The starting design was an 81-residue minibinder modelled against the tRNA-splicing endonuclease subunit Sen2-1 of flowering plants (Mesangiospermae). It paired its fifth strand with a target strand and laid its helix alongside.

Target sequence: MAPRWKWKGAEAKALAEPVSKTVSELRSSLTQTEALGFLSSCNVLLSVESEEAELLDRCCFGRLVVGAEKDKRWIQLSFEEAFFLFYKLKCIKICLHGRSLENEVDLWRSMSSFKQDFAILYKAYSHLRSKNWIVRSGLQYGVDFVVYRHHPSLVHSEYAVLVQSIGGNDRLKVWSDIHCSVRLTGSVAKSLLVLYVNRKVNTEKMNLPLCLEDYTVEEQTIRRWSPELSREDETRT

Starting binder sequence: GATIELKDFRFLEDDPDFIAEIYVVVRTPNRTFRVYIYISRDLKTAQFIIFDEDDDEPPYEIEVPFNAKSVQRVFNILLNS

Predicted starting complex, target first:
Amino acid sequence: MAPRWKWKGAEAKALAEPVSKTVSELRSSLTQTEALGFLSSCNVLLSVESEEAELLDRCCFGRLVVGAEKDKRWIQLSFEEAFFLFYKLKCIKICLHGRSLENEVDLWRSMSSFKQDFAILYKAYSHLRSKNWIVRSGLQYGVDFVVYRHHPSLVHSEYAVLVQSIGGNDRLKVWSDIHCSVRLTGSVAKSLLVLYVNRKVNTEKMNLPLCLEDYTVEEQTIRRWSPELSREDETRT
Amino acid sequence: GATIELKDFRFLEDDPDFIAEIYVVVRTPNRTFRVYIYISRDLKTAQFIIFDEDDDEPPYEIEVPFNAKSVQRVFNILLNS
């Protein structure tokens, strides 16, 4: 009889409300208040009321900037977070050089010029959000993202995420890379999720968000098998 | 140098999750791996259980889509050990 290494992940029991519902509430609230972001070379600063700031925190979009005005909150968004809110959810506006950007092409070009590999990283970010993951930066752990089923204050992360592309920076080329990556992320997540974001066709749409339709995402998971995780139950928290 | 040797292949008639198990030994000048590959019943995923014989730690579990490119990628990583 061949050995079988199946196990079930831990289930969060803190909150019953699905992340998708909170994101829908956020989308509606940001749209109604006409939330405005200001693009810089490294991030987007979003100006919101306290209610929207709370919703953004519950969905883990951005970081609160301390010391802002009492009536307004400033949320610092990554380019991926900002473009997702602007383009996918269509719930914020973004201003560049004192002018509101009316179309996604100009924003895409600006962000792509400021950030190498923006298209690949945004495709991966959007993929994770479409699966209702809460997504945080993984930079301090040597990965691109860390994902959670619920708010990080309530649950441990499920995956540390590496984003890879064919012909790009390959962090998993030889066997020793697997060992090193799993060791580096072991304190933050149970498993490593590798997202291979591959471009099928080189088209004139390279600098447009429509080029995202030419990318595919393939998931690969890696973990170190453990006797504790292979046991039938994770009955205790 | 490197070799891949098929040791066993069998269908898993009574397993609710997997249709097949493939046992392969991968040898390079530096390492020997014992590799078990489980194919899901819907034929969409391949799960690799990889024992590095030079390492006393638990095996690695790597899961990929069941297609030629993804399977080959895992083997290429082993062959570059």

The backbones of binder Pro59, Glu61 and Glu63 hydrogen-bonded to those of target Trp225, Arg223 and Thr221. Binder Phe33, Ile50, Asp52, Ile77 and Leu78 gathered around target Trp175, while Ser70 and Arg73 on the binder's helix met target Glu218. All structures and effects described here are computed predictions that have not been verified by experiment. Each variant was compared with the parent sequence, the best design up to that point, and its mutations were carried forward only if it improved on that parent.

The first variant combined N67R, at a loop residue that grazed target Glu218, with Q72R, at a helix position without a stable target contact. The predicted effect was stronger binding, and this became the parent sequence. Neither arginine engaged the target consistently, although binder Arg73 gained a hydrogen bond to target Gln220. The benefit may have been indirect and could not be assigned to either mutation.

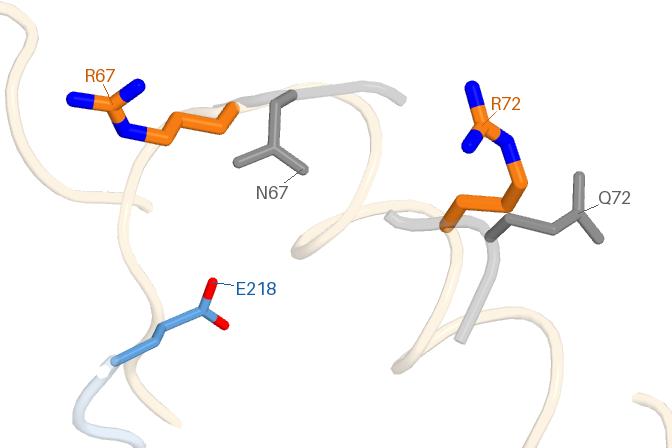
N67R and Q72R are shown with target Glu218, with old side chains in gray, new ones in orange and target residues in blue. In every panel, a dashed line is a polar contact in that particular model; the discussion ignores those that don't recur across predictions.

I49L changed a fourth-strand residue that had no lasting contact with the target. It appeared binding-neutral in the model and was not kept. Leucine made no stable contact either, consistent with a conservative exchange outside the core of the interface.

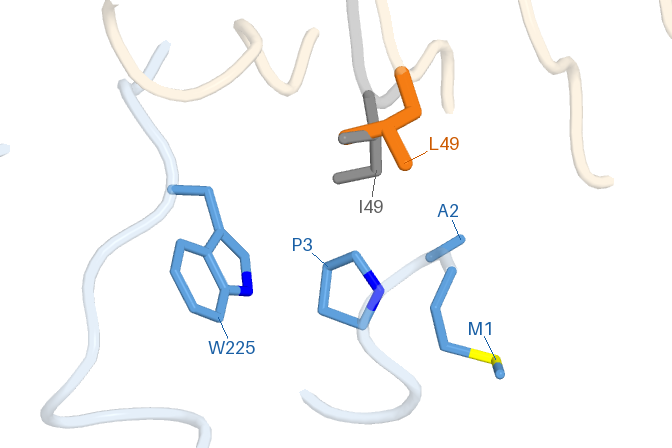
I49L is shown with target Met1, Ala2, Pro3 and Trp225.

E57N, I62Q, K69A and N80I were introduced together. In the binder, loop residue Glu57 had formed a salt bridge with target Arg224, and strand residue Ile62 had rested against target Gln220 and Ile222. On the helix, Lys69 had brushed target Asn198 and Glu218, and Asn80 had touched target Val174. Predicted binding was sharply down. The variant could not be placed reliably, so its contacts were unknown. A polar glutamine beside target Ile222 was one plausible cause.

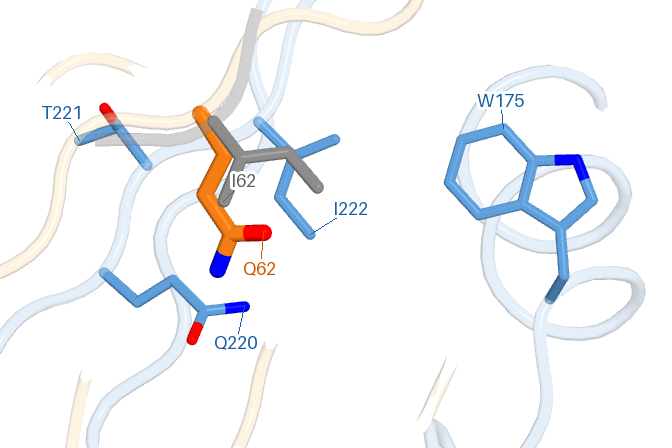
I62Q is overlaid on the parent's pose with target Trp175, Gln220, Thr221 and Ile222.

R73H and I77V both altered the helix. Arg73 had lain against target Tyr196, paired with Glu218 and hydrogen-bonded to Gln220, while binder Ile77 had contacted target Val174, Trp175 and Ile178. Given these mutations, the binder was expected to bind far worse. Val77 kept the same neighbours and made a backbone hydrogen bond to target Trp175, but His73 offered only a hydrogen bond to target Tyr196. Binder Ile62 lost target Gln220, and binder Arg67 picked up Glu218. Histidine probably lacked the reach and charge to stand in for arginine.

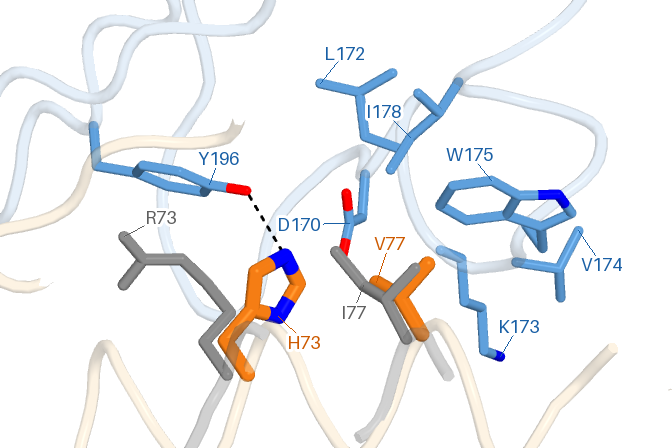
R73H and I77V are shown with target Val174, Trp175, Ile178 and Tyr196.

Y60F removed the hydroxyl from a fifth-strand tyrosine that lay among target Trp175, Ile178, His179, Val182 and Arg224 and hydrogen-bonded to His179 and Arg224. The predicted effect was stronger binding, and the mutation joined the parent sequence. Phenylalanine retained the packing without the hydrogen bonds. Those bonds may not have repaid the cost of taking the hydroxyl out of water.

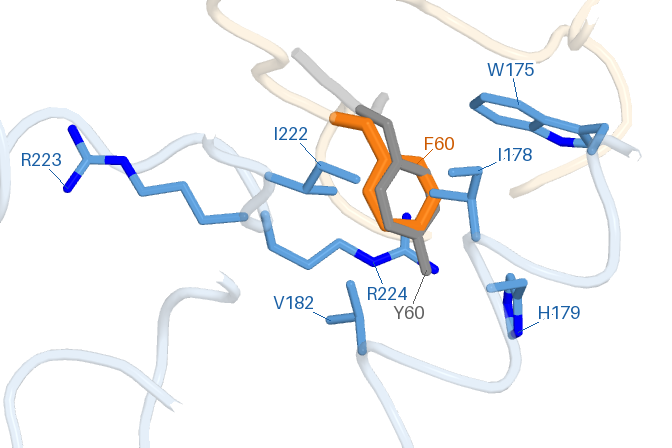
Y60F is shown among target Trp175, Ile178, His179, Val182 and Arg224.

D52I and E61F replaced two acidic strand residues. Asp52 had hydrogen-bonded to target Trp175. Glu61, besides its backbone pairing, had formed a salt bridge with target Arg223 and lain against Arg223 and Trp225. The pair seemed to hurt modelled binding severely. No dependable binding arrangement emerged. Neither hydrophobic side chain could supply the original polar interaction, which may explain the decline.

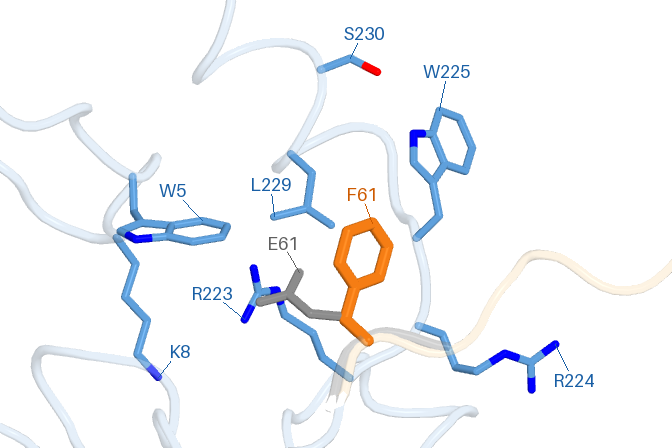
E61F is shown with target Trp5, Lys8, Arg223 and Trp225.

E63Q neutralized a fifth-strand residue whose backbone paired with target Thr221. Predicted binding was flat, and the parent sequence stood. The backbone bond persisted, and binder Ile77 added a contact with target Leu172. The position appeared to contribute mainly through its backbone.

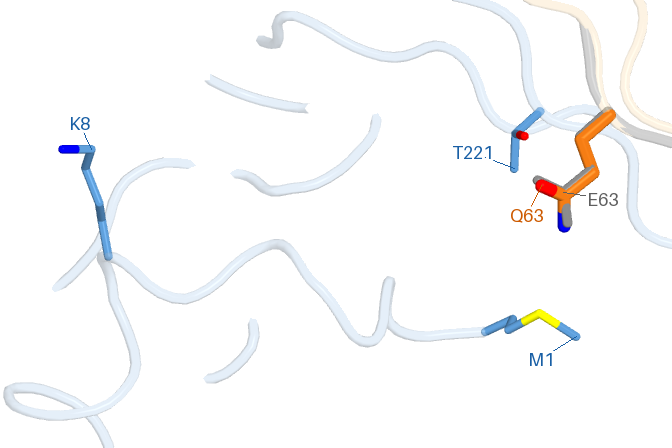
E63Q is shown with target Met1, Lys8 and Thr221.

I77V was then tested alone, shortening the helix side chain that met target Val174, Trp175 and Ile178. The variant was expected to bind about as well as its parent and was not adopted. Valine lost target Ile178 but kept the other contacts, including the backbone bond to Trp175. This tolerance suggested that R73H had driven the earlier decline, although the parent had since changed.

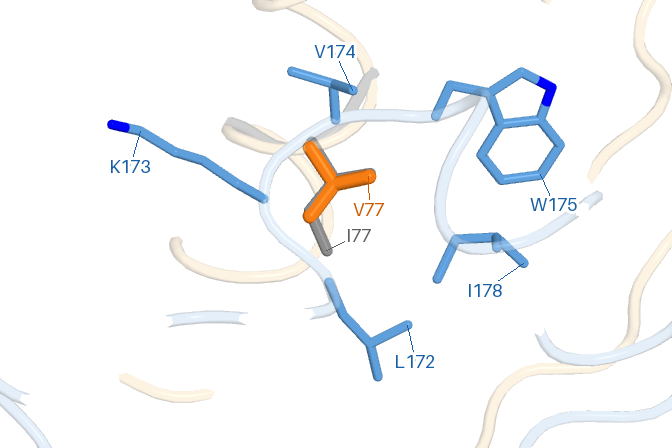
I77V is shown with target Leu172, Lys173, Val174, Trp175 and Ile178.

The next variant carried P16D, F60I, K69E and I77T. Loop residue Pro16 and helix residue Lys69 had no regular target partners, whereas Phe60 and Ile77 shared the patch around target Trp175 and Ile178. The predicted effect was neither stronger nor weaker binding. The binder shifted, with Ile60 touching target Trp175, His179 and Arg224, and Thr77 touching target Val174 and Ile178. Binder Pro58 and Arg73 lost hydrogen bonds, while binder Ser81 gained one to the backbone of target Trp175. The rearrangement may have offset the losses.

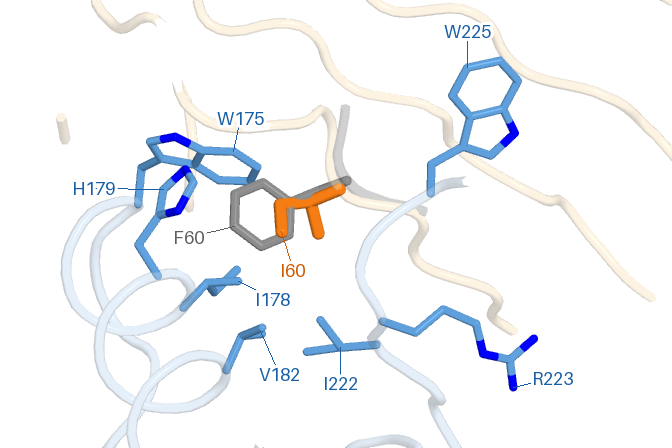
F60I is shown with target Trp175, Ile178, His179 and Val182.

K69R exchanged one positive side chain for another at a helix position with no persistent target contact. It seemed neutral for predicted binding. Arg69 only skimmed target Ile166 and Asn198, and binder Asp55 came to rest against target His179. These additions were presumably too peripheral to matter.

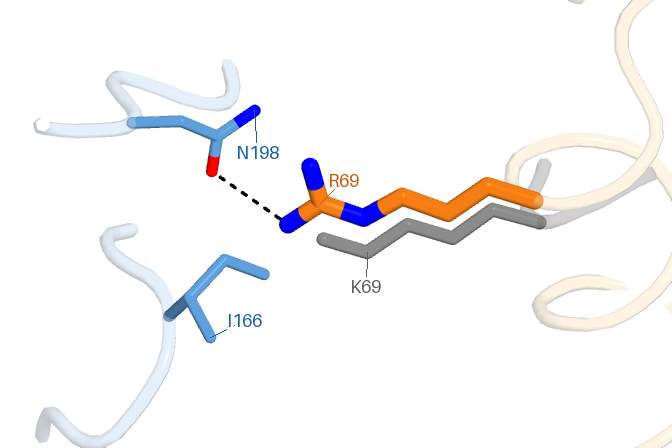
K69R is shown with target Ile166 and Asn198.

P16M, Y38L, D52L and E61I were combined. Pro16 had no stable partner, third-strand Tyr38 had touched target Pro3, and Asp52 and Glu61 had made their polar contacts with target Trp175 and Arg223. Computed binding was down by a wide margin. Leu52 and Ile61 still lay against those partners, and the backbone bond to Arg223 survived, but the side-chain hydrogen bond and salt bridge were gone. Met16 and Leu38 made no lasting contact, the binder shifted, and its Phe60 lost target Ile178. The result again suggested a need for polar groups at binder position 52, 61 or both.

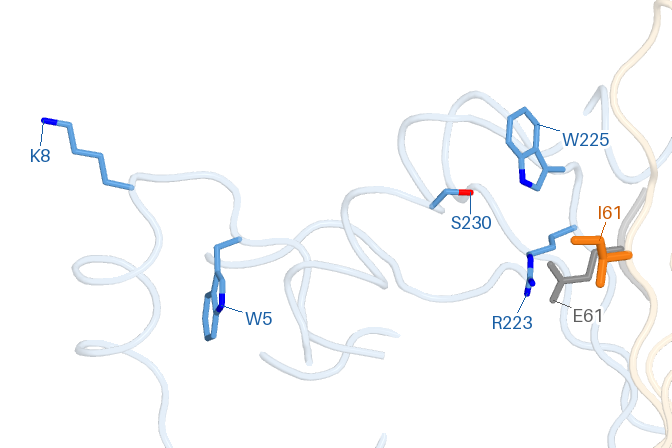
E61I is shown with target Trp5, Lys8, Arg223, Trp225 and Ser230.

I49L returned alongside E57L. In this parent, Ile49 touched target Trp225, and Glu57 formed a salt bridge with target Arg224. With both mutations, the binder was predicted to bind worse. Leu49 lost its contact, while Leu57 and binder Pro58 lay against Arg224 without balancing its charge. Since I49L alone had been neutral in an earlier parent, the leucine at position 57 was the likelier cause.

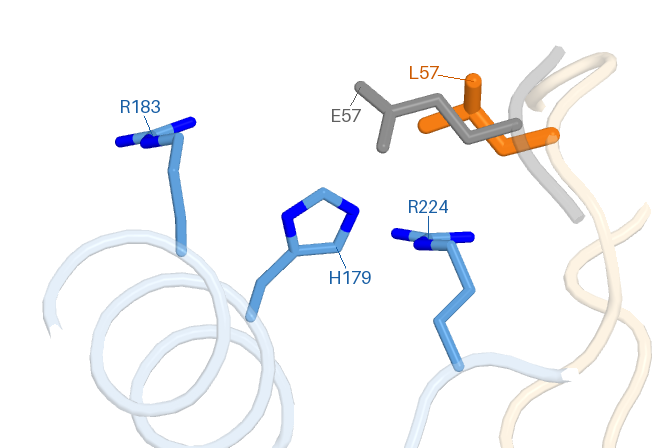
E57L is shown with target His179, Arg183 and Arg224.

D17E, Y36R, D55E and S70E were spread across the binder. Loop residues Asp17 and Asp55 had respectively touched target Trp7 and paired with target Arg224. Strand residue Tyr36 had contacted target Ala2 and Pro3, and helix residue Ser70 had hydrogen-bonded to target Glu218. The expected effect was much weaker binding. The first three positions lost their contacts, and Glu70 put a negative charge next to Glu218. Binder Arg73 lost its bonds to target Glu218 and Tyr196, and binder Pro65 left Glu218, although binder Arg31 reached target Trp175. Charge repulsion was a plausible contributor but was not tested separately.

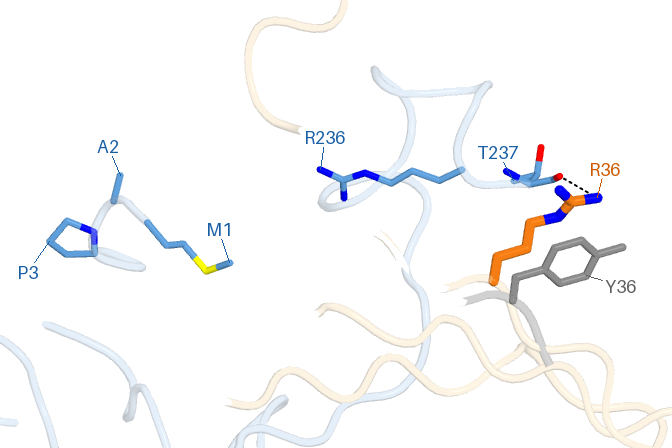
Y36R is shown with target Met1, Ala2, Pro3, Arg236 and Thr237.

F60Y and E61M altered adjacent residues of the fifth strand, the ring beside target Trp175 and the glutamate paired with target Arg223. Together they appeared to hurt binding in the model. Tyr60 recovered its hydrogen bonds to target His179 and Arg224. Met61 kept the backbone bond and packing with Arg223 but lost the salt bridge and the contact with target Trp225, and binder Arg73 lost its hydrogen bond to target Tyr196. Tyrosine had already fared worse than phenylalanine, so the cost of methionine itself remained uncertain.

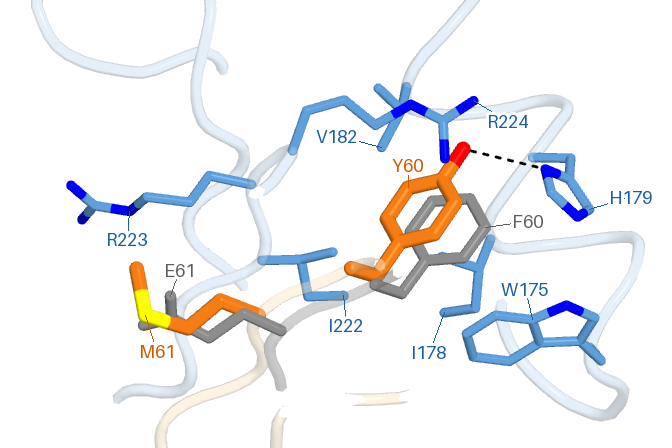
F60Y and E61M are shown with target Trp175, His179, Arg223 and Arg224.

E61Q and R73E changed the binder residues that formed salt bridges with target Arg223 and Glu218, respectively. Predicted binding fell steeply. The binder took up a different position, in which Gln61 hydrogen-bonded to target Ser40 and Asn43 and touched Leu45, while binder Glu73 had no stable partner. Neutralizing one charge and reversing the other probably spoiled the match to the original site.

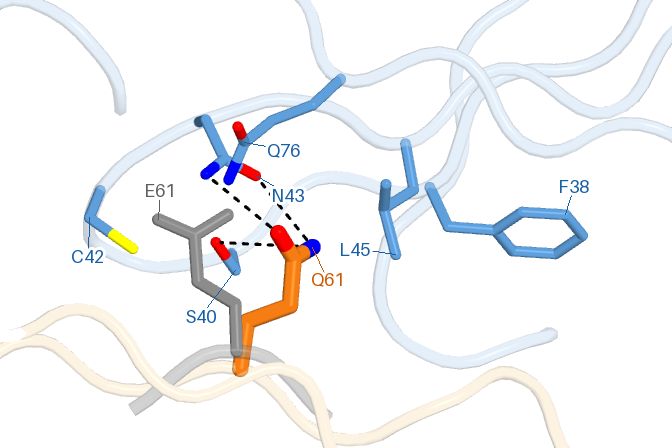
E61Q is shown with target Ser40, Asn43 and Leu45, with the parent overlaid on the variant's pose.

Q47R, E57G, R67S and I77V were tested as a set. Fourth-strand Gln47 had grazed target Trp5, loop residues Glu57 and Arg67 had formed salt bridges with target Arg224 and Glu218, and Ile77 had occupied the patch around target Trp175. The variant was expected to bind better and became the parent sequence. Arg47 and Ser67 had no regular contacts, Gly57 only brushed Arg224, and Val77 preserved the contacts of isoleucine. These contacts did not explain the gain. Glycine may have let the loop settle in a way that leucine could not, but no single mutation could be credited.

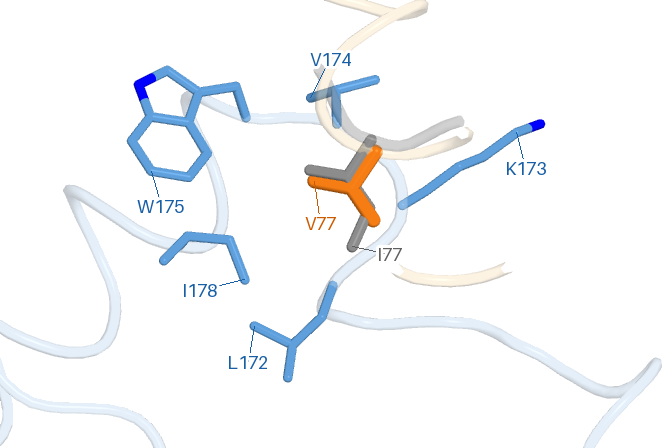
I77V is shown beside target Leu172, Lys173, Val174, Trp175 and Ile178.

Another variant combined R10D, F33R, K69I and V77I. First-strand Arg10 had no consistent target contact, and third-strand Phe33 lay against target Trp175. On the helix, Lys69 now touched target Ile166, and Val77 met target Val174, Trp175 and Ile178. The set seemed to damage predicted binding greatly, and the model could not settle on a placement. Isoleucine had been accommodated at position 77 before, so the charged replacement for Phe33 was a more plausible cause, although the other mutations could not be excluded.

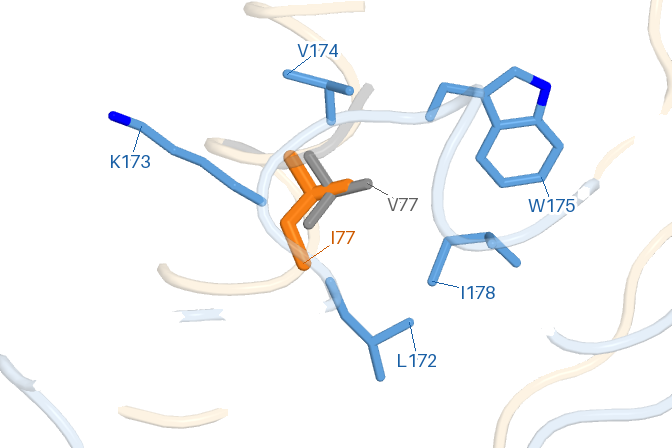
V77I is overlaid on the parent's pose with target Val174, Trp175 and Ile178.

The best design overall carried Q47R, E57G, Y60F, N67S, Q72R and I77V relative to the start. It was predicted to bind far better than the starting design, and its interface was modelled with confidence.

Final binder sequence: GATIELKDFRFLEDDPDFIAEIYVVVRTPNRTFRVYIYISRDLKTARFIIFDEDDDGPPFEIEVPFSAKSVRRVFNVLLNS

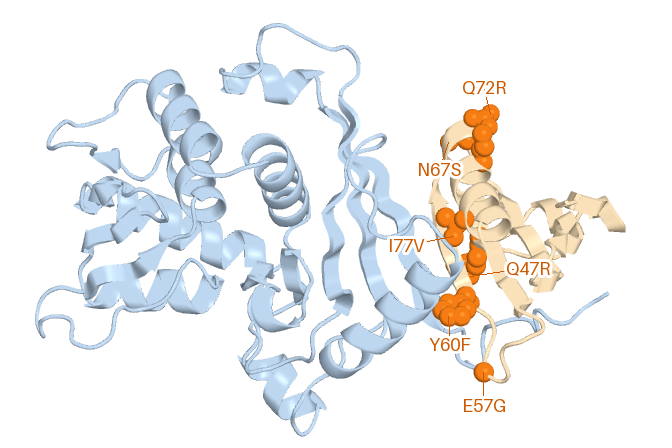
The final complex is shown with the target in pale blue, the binder in pale orange and side chains that differ from the start as orange spheres.

Taken together, the predictions favored a binder whose positions 59, 61 and 63 paired through the backbone with target Trp225, Arg223 and Thr221, with Ile62 resting on target Ile222. They favored enclosing target Trp175 with hydrophobic side chains at binder positions 33, 50, 60, 77 and 78, plus a hydrogen bond from Asp52. Phenylalanine was preferred to tyrosine at position 60, and either isoleucine or valine served at 77. The favored charges were glutamate at 61 facing target Arg223 and arginine at 73 facing target Glu218, with a small, neutral serine beside it at 70. Positions 49, 63 and 69 tolerated conservative changes, and the loop salt bridges from 57 and 67 were dispensable.

The changes to avoid, all inferred from variants with several mutations, were polar or charged residues at binder positions 33 and 62, hydrophobic replacements at 52 and 61, leucine at 57, loss of the arginine at 73, and acidic side chains close to target Glu218.